The target, a bacterial ester cyclase: MTPTQLIERFYHEVWNRADEAVAHEILAPDFRFRGSLGPEKRGVDGFVDYMRAVHAALGGYTCTILEIIEQGERAAVRLRFAGVHRGPFFGVEATGREISWAGAAFFGFAEGRIEELWVLGDVDAVKAQLGAAGV

The starting design, an 85-residue minibinder: SLLKEHVVRIYLEFLRELYAEHGLKYDARVARRIAEAAYDRYYKLDAENGLLDLSDPDGPESEPYIRRKYRDKVETALEIFYQAQ

This is the structural model for those sequences.
């Protein structure tokens, strides 16, 4: 499976369908994950914990791939994230508001699987839409 | 339900510890909301999907079982809410 095919499955199936079986198929057992919120998670189970928490906070959460640039065993992906604020998120209890924000993800691959992922999200845009930052 | 309240109560014990570990001022109302959301996405979903380990000697409703299996998950939920760490 190519890097681009892995990225497409990761966002379309794992994230957008909450498909945990596909996560176990395409992520390395020792997967290293840094989400846009800071702390690293290790292994497939650590990532699934993060994914479930995001879905708990955001109804209909979707990741849209805007651009993929790949070279060798690395890739960068430009993304848009969106969802409905239905649970505690970013210092704000559920508001029912639709929110969306941009992100950039840097992937590493090994042995036909995603080995590493580092994501930076536009968290200031999230805070502004939720009124959490005040600044 | 009695099971939800039991698990949420245990999650609140974790949150008291986790707020302190993260240097956060404990907020009982927010902690309750986090615990309820975490129950819906972790324990409840695992139970519905047959993913609780019924053969574990502690049993899936016990505090030791829930602590081993869910404390890190509750911490993830806290981190998502506060975005602090």
């Amino acid at each position: 499976m190519t890097p681009t095919q892995l990225i497409e499955r990761f966002y379309h199936e794992v994230w957008n369908r909450a498909d945990e079986a596909v996560a176990h198929e395409i992520l390395a057992p020792d997967f290293r994950f840094r989400g846009s919120l800071g702390p690293e998670k290790r292994g497939v189970d650590g990532f699934v914990d993060y994914m479930r928490a995001v879905h708990a906070a955001l109804g209909g959460y979707t990741c849209t791939i805007l651009e993929i640039i790949e070279q060798g065993e690395r890739a960068a992906v430009r993304l848009r994230f969106a969802g409905v604020h239905r649970g505690p998120f970013f210092g704000v209890e559920a508001t029912g508001r639709e929110i969306s924000w941009a992100g950039a993800a840097f992937f590493g691959f090994a042995e036909g699987r995603i080995e590493e992922l580092w994501v930076l999200g536009d968290v200031d845009a999230v805070k502004a839409q939720l009124g959490a930052a005040g600044v | 339900s009695l099971l939800k309240e039991h698990v949420v109560r245990i999650y609140l014990e974790f949150l008291r510890e986790l707020y302190a570990e993260h240097g956060l001022k404990y907020d009982a109302r927010v902690a309750r909301r986090i615990a309820e959301a975490a129950y819906d996405r972790y324990y409840k979903l695992d139970a519905e999907n047959g993913l609780l380990d019924l053969s574990d000697p502690d049993g899936p409703e016990s505090e030791p079982y829930i602590r081993r299996k869910y404390r890190d998950k509750v911490e993830t939920a806290l981190e998502i809410f506060y975005q602090a760490q």

The site on the target includes a helix running through D49, Y50, R52 and A56, a loop from P88 to E93, and a stretch carrying L37, P39 and K41. The binder faces it with its second and third helices. All structures and outcomes here are computed, so experiments could tell a different story. Each trial edits the baseline, the best design so far, and is compared with it.

## Trial 1: I34E

Binder I34, in helix 2, rests against target P88. Would you expect I34E to loosen the binder's hold?

Yes, the predicted hold loosens. The variant cannot be placed reliably, but a charged carboxylate probably suits proline's nonpolar ring poorly.

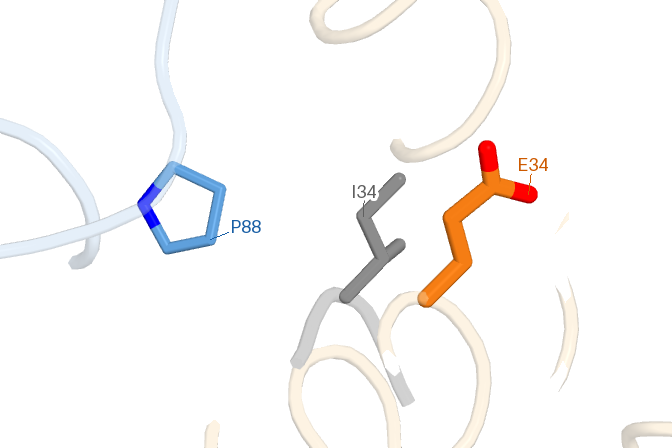
I34E beside target P88, with the old side chain gray, the new one orange and the target blue. Only one of the repeated predictions is pictured each time, with dashes for its possible hydrogen bonds; the description keeps to bonds found in a majority of the models.

## Trial 2: Q83V/Q85N

In the binder's tail, Q83 lies against target F90 and Q85 grazes target P39. Is Q83V/Q85N harmful or helpful?

Neither; the prediction is roughly neutral, and the baseline stays. V83 meets target P39 and N85 target V135, while binder A84 takes over the F90 contact, apparently an even trade.

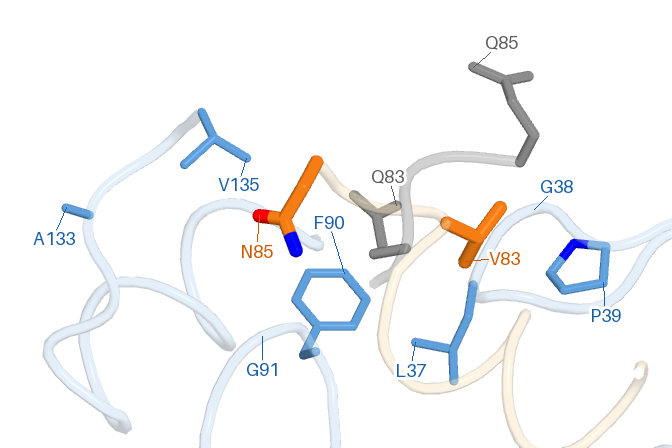
Q83V/Q85N with target P39, F90 and V135.

## Trial 3: K73R/F81L

In binder helix 3, K73 forms a salt bridge with target D49, and F81 nestles against the target's P88 loop, making backbone hydrogen bonds to F90 and G91. Is K73R/F81L expected to increase affinity?

No; a decrease is expected. Without a dependable structure or separate tests, neither edit can take the blame.

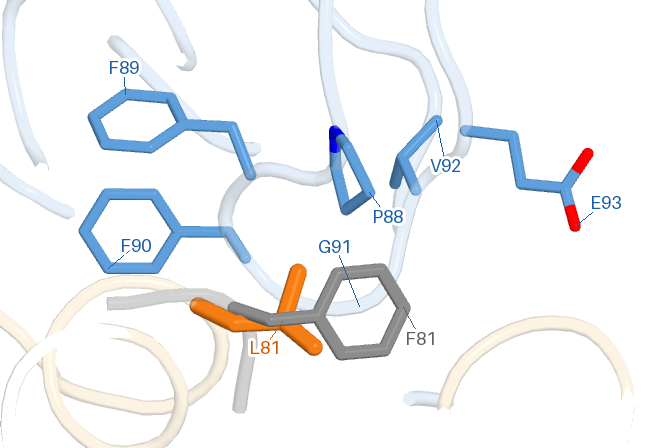
F81L beside target residues P88 to E93.

## Trial 4: I80R

Binder I80, in helix 3, sits among target Y50, A53 and F89. True or false: does I80R strengthen binding?

False; predicted binding weakens. The bound arrangement is uncertain, but this hydrophobic patch probably resists burying a charge.

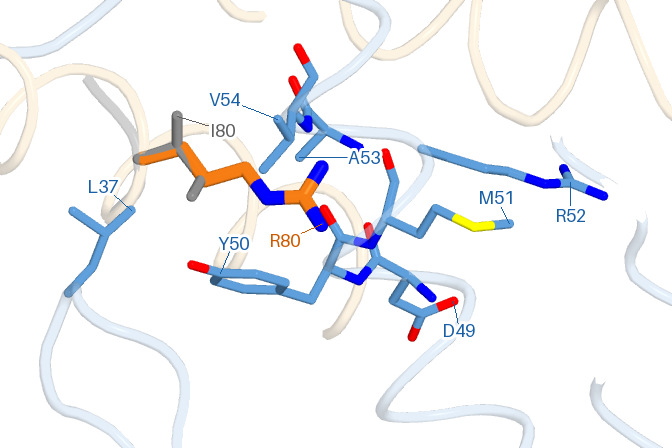
I80R laid onto the earlier design's pose, near target L37, Y50 and A53.

## Trial 5: R33Y

Binder R33, in helix 2, only brushes target P88 and E93. Put plainly, does R33Y help or harm binding?

It harms predicted binding. No trustworthy structure emerges, and arginine's faint contacts do not explain the loss.

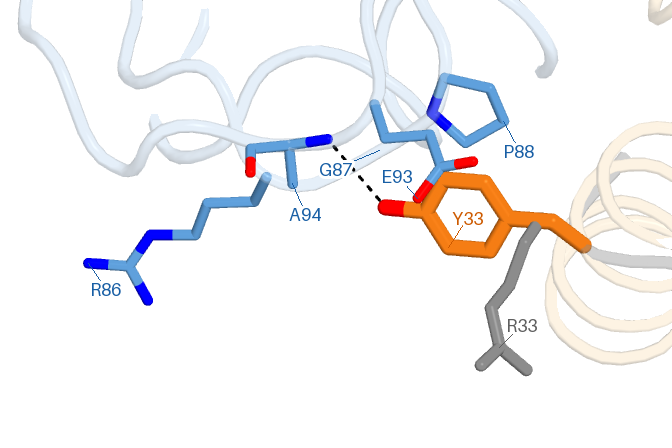
R33Y near target R86, P88 and E93.

## Trial 6: Q83W

Binder Q83 leans on target F90. Is Q83W an upgrade?

No, it is computed to be a sidegrade and is not kept. W83 lies against target L37 and hydrogen-bonds to its backbone, which may merely replace the F90 contact.

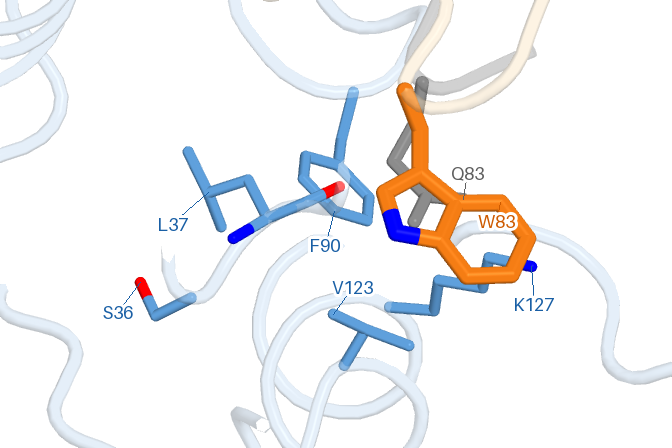
Q83W with target L37, F90 and V123.

## Trial 7: V30Y/A84L

Binder V30, in helix 2, hardly reaches target E93, and A84 in the binder's tail has no steady partner. Would you expect V30Y/A84L to loosen the hold?

No, the predicted hold tightens greatly, and this becomes the baseline. Y30 presses against target E93, while L84 only skims target P39. Tyrosine's longer reach is a plausible cause, though this pair does not separate the edits.

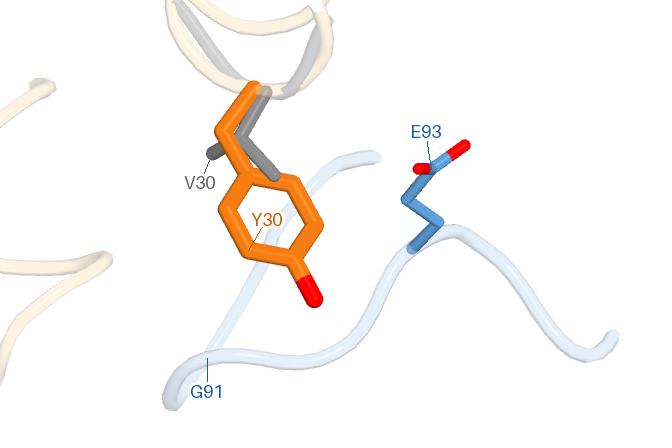
V30Y beside target G91 and E93.

## Trial 8: Q83G

Binder Q83 still rests on target F90. Is Q83G harmful or helpful to the complex?

Very helpful, by prediction, and it joins the baseline. G83 scarcely touches F90, but binder Y30 now meets target P88 and hydrogen-bonds to the backbone of F89 and G91. Glycine's small size and flexibility may let the binder settle against this loop in a way larger residues do not.

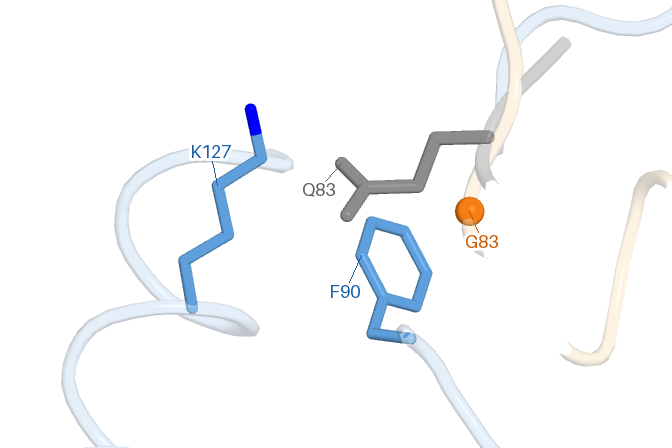
Q83G near target F90 and K127.

## Trial 9: A77Y

Binder A77, in helix 3, lightly touches target A53. Is A77Y expected to increase affinity?

No; a large decrease is expected. Y77 contacts target R52, A53 and A56, but binder R29 loses its salt bridge to target E93, and binder R41 loses target H55. The bulky ring probably wedges the surfaces apart.

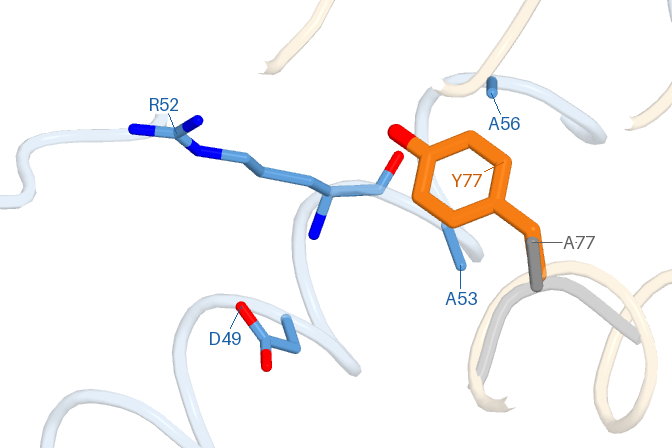
A77Y against target R52, A53 and A56.

## Trial 10: Y30R

Binder Y30 lies along target P88, G91 and E93, hydrogen-bonding to that loop's backbone. Is it true or false that Y30R strengthens binding?

False; modelled binding gets much weaker. R30 merely grazes target G91, and binder R29 loses its bridge to target E93. Despite the nearby negative charge, arginine seems unable to replace tyrosine's ring and hydroxyl.

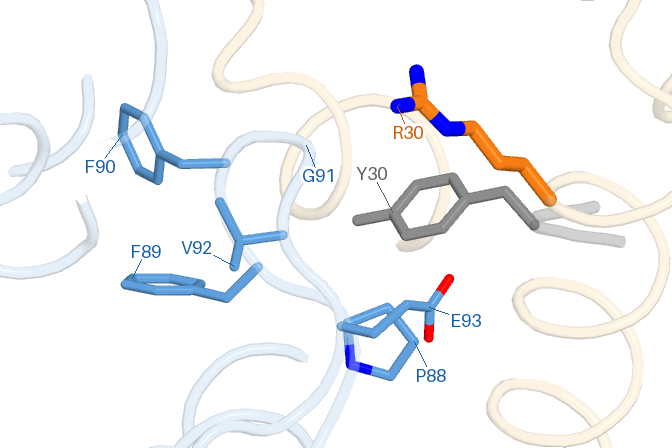
Y30R along target residues P88 to E93.

## Trial 11: L51F/K73R

Binder L51, in a loop, just reaches target R52, while binder K73 pairs with target D49. Does L51F/K73R help or harm?

It harms predicted binding severely, leaving no reliable placement. Both pairs containing K73R lose, which casts suspicion on arginine there without isolating it.

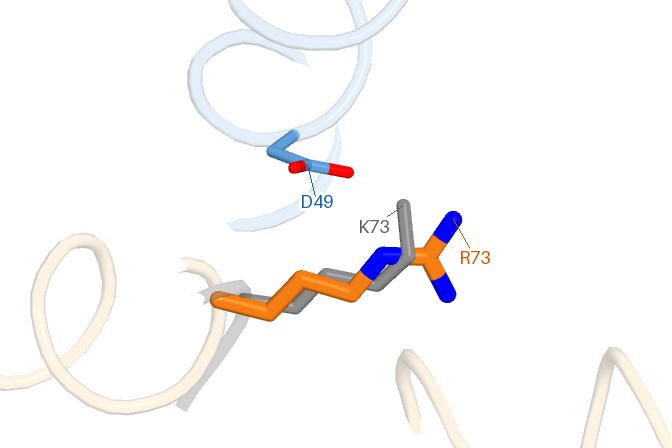
K73R beside target D49.

## Trial 12: L45Y/G83W

Binder L45, in helix 2, lies against target R52, and binder G83 skims target F90. Is L45Y/G83W an upgrade?

No, it is a steep predicted downgrade, with the complex left uncertain. Giving up the helpful glycine could account for it, though Y45 may contribute.

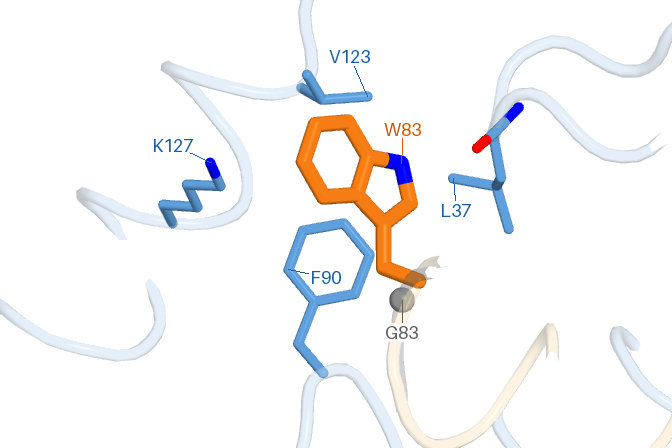
G83W with target L37, F90, V123 and K127.

## Trial 13: Y30L

Binder Y30 offers the target's P88 loop both a ring and hydrogen bonds. Would you expect Y30L to loosen the hold?

Yes, the computed hold loosens, though less than with arginine. L30 keeps target P88 but makes none of those bonds, suggesting that nonpolar contact does only part of tyrosine's job.

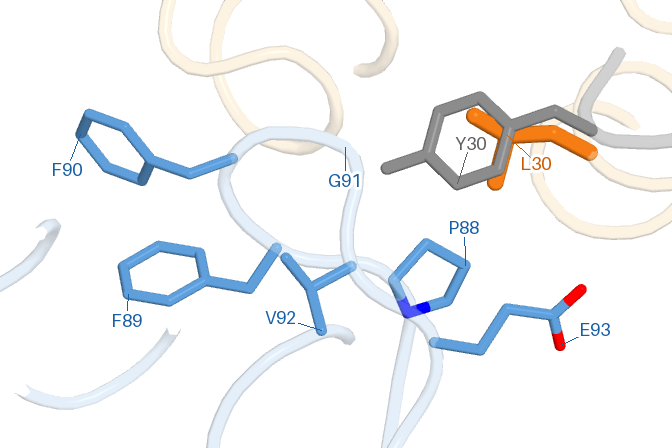
Y30L along target residues P88 to E93.

## Trial 14: F81A

Binder F81 now touches target A56, A57 and P88, and its backbone bonds to target F90 and G91. Is F81A expected to increase affinity?

Yes, an increase is expected, and F81A enters the baseline. A81 keeps P88 and the backbone bonds. Binder R33 and I34 close onto target P88, and binder I80 regains a backbone bond to target F90. Less bulk probably lets the loop sit closer.

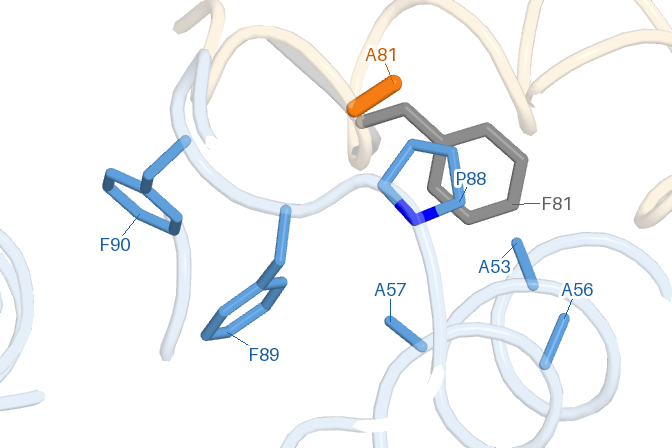
F81A among target A56, A57, P88 and F90.

## Trial 15: R41N

Binder R41, in helix 2, touches target A56, bonds through its backbone to target R52, and sits near the like charge of target R86. True or false: does R41N strengthen binding?

False; predicted binding is essentially unchanged, so the baseline stands. N41 keeps both contacts and adds a hydrogen bond to R52's backbone, perhaps offset by binder R33 leaving target P88.

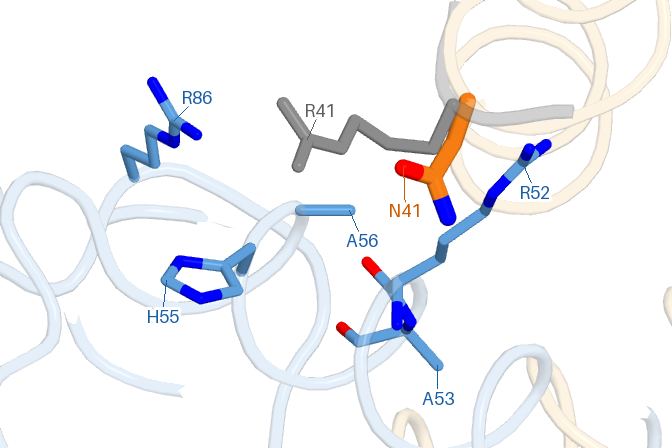
R41N with target R52, A56 and R86.

## Trial 16: R29S

Binder R29, in helix 2, forms a salt bridge with target E93. In plain terms, does R29S help or harm?

Neither, the prediction says, and R29 stays. S29 hardly reaches E93, so the bridge seems to add little, as is common where water competes for charges.

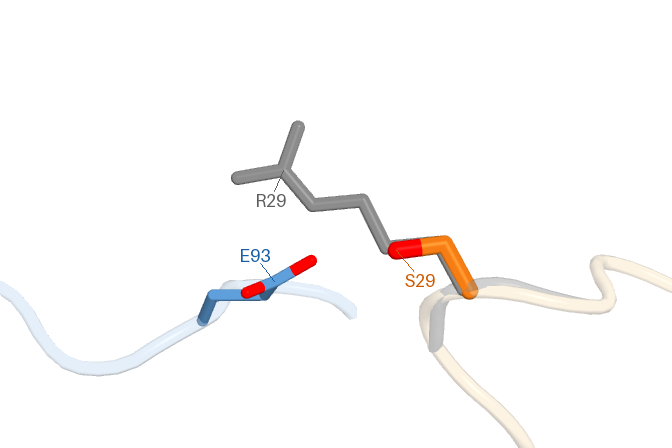
R29S beside target E93.

## Trial 17: E79L/I80W

In binder helix 3, E79 touches target P39 and pairs with target K41, while I80 fits among target L37, Y50, A53 and F89. Is E79L/I80W an upgrade?

No, it is a large predicted downgrade, with no convincing bound structure. Removing the salt bridge, overfilling the hydrophobic patch, or both could be responsible.

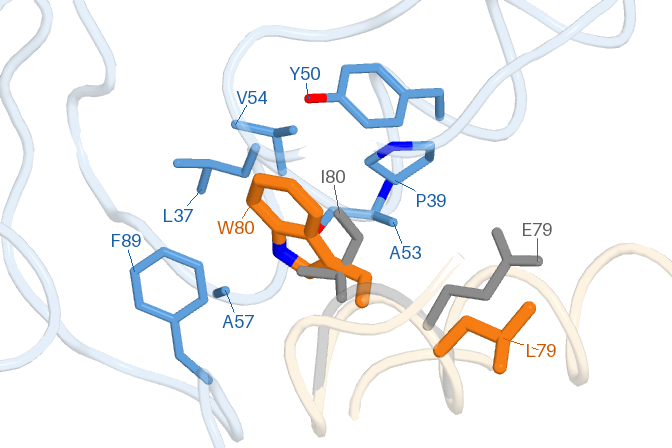
E79L/I80W with target L37, P39, Y50, A53 and F89.

## Trial 18: R41Y

Binder R41 still contacts target R52 and A56, close to target R86. Would you expect R41Y to be an upgrade?

No, it is modelled as a sidegrade and is not kept. Y41 retains both contacts and hydrogen-bonds to R86. Arginine, asparagine and tyrosine all make the backbone bond to R52, which may explain this position's tolerance.

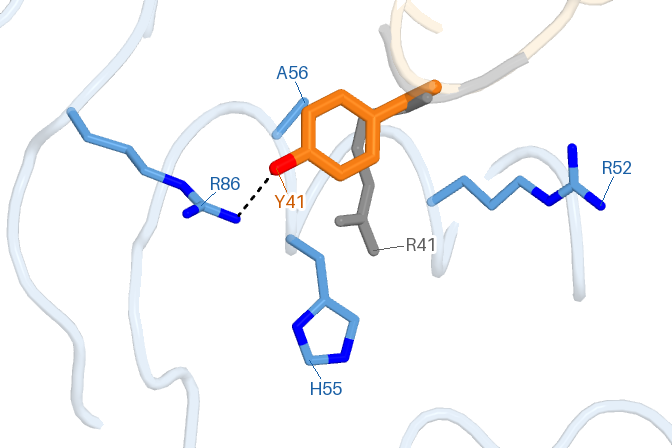
R41Y with target R52, A56 and R86.

## What this target wants

The best design carries V30Y/F81A/Q83G/A84L and is predicted to bind far better than the start: SLLKEHVVRIYLEFLRELYAEHGLKYDARYARRIAEAAYDRYYKLDAENGLLDLSDPDGPESEPYIRRKYRDKVETALEIAYGLQ

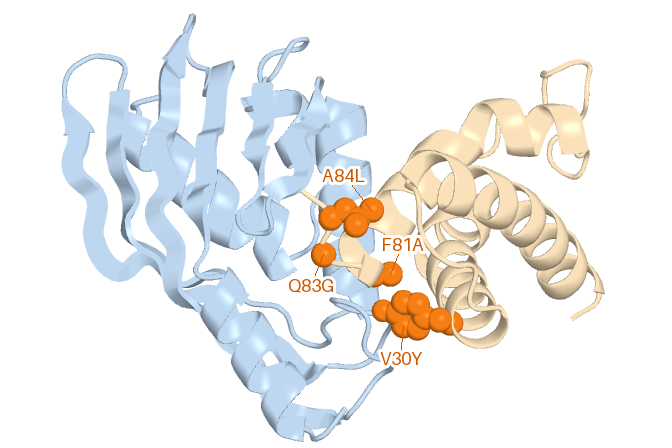
The final complex, with the target pale blue, the binder pale orange and the side chains that differ from the start as orange spheres.

The predictions favor a close fit to the target's loop from P88 to E93. On the binder, that means tyrosine at 30 to cover the loop and bond to its backbone, nonpolar isoleucine at 34, and little bulk nearby: alanine at 81 and glycine at 83. They also favor keeping binder I80 in the hydrophobic patch and a small residue at 77, facing the target helix.

Binder K73, E79 and D46 pair with target D49, K41 and R52 respectively, and are sensible to retain, although none is tested alone. Binder positions 29 and 41 tolerate the substitutions tried. The predictions disfavor glutamate at 34, arginine at 30 or 80, leucine at 30, and tyrosine at 33 or 77. Above all, they discourage adding bulk that gains local contacts at the expense of the fit elsewhere.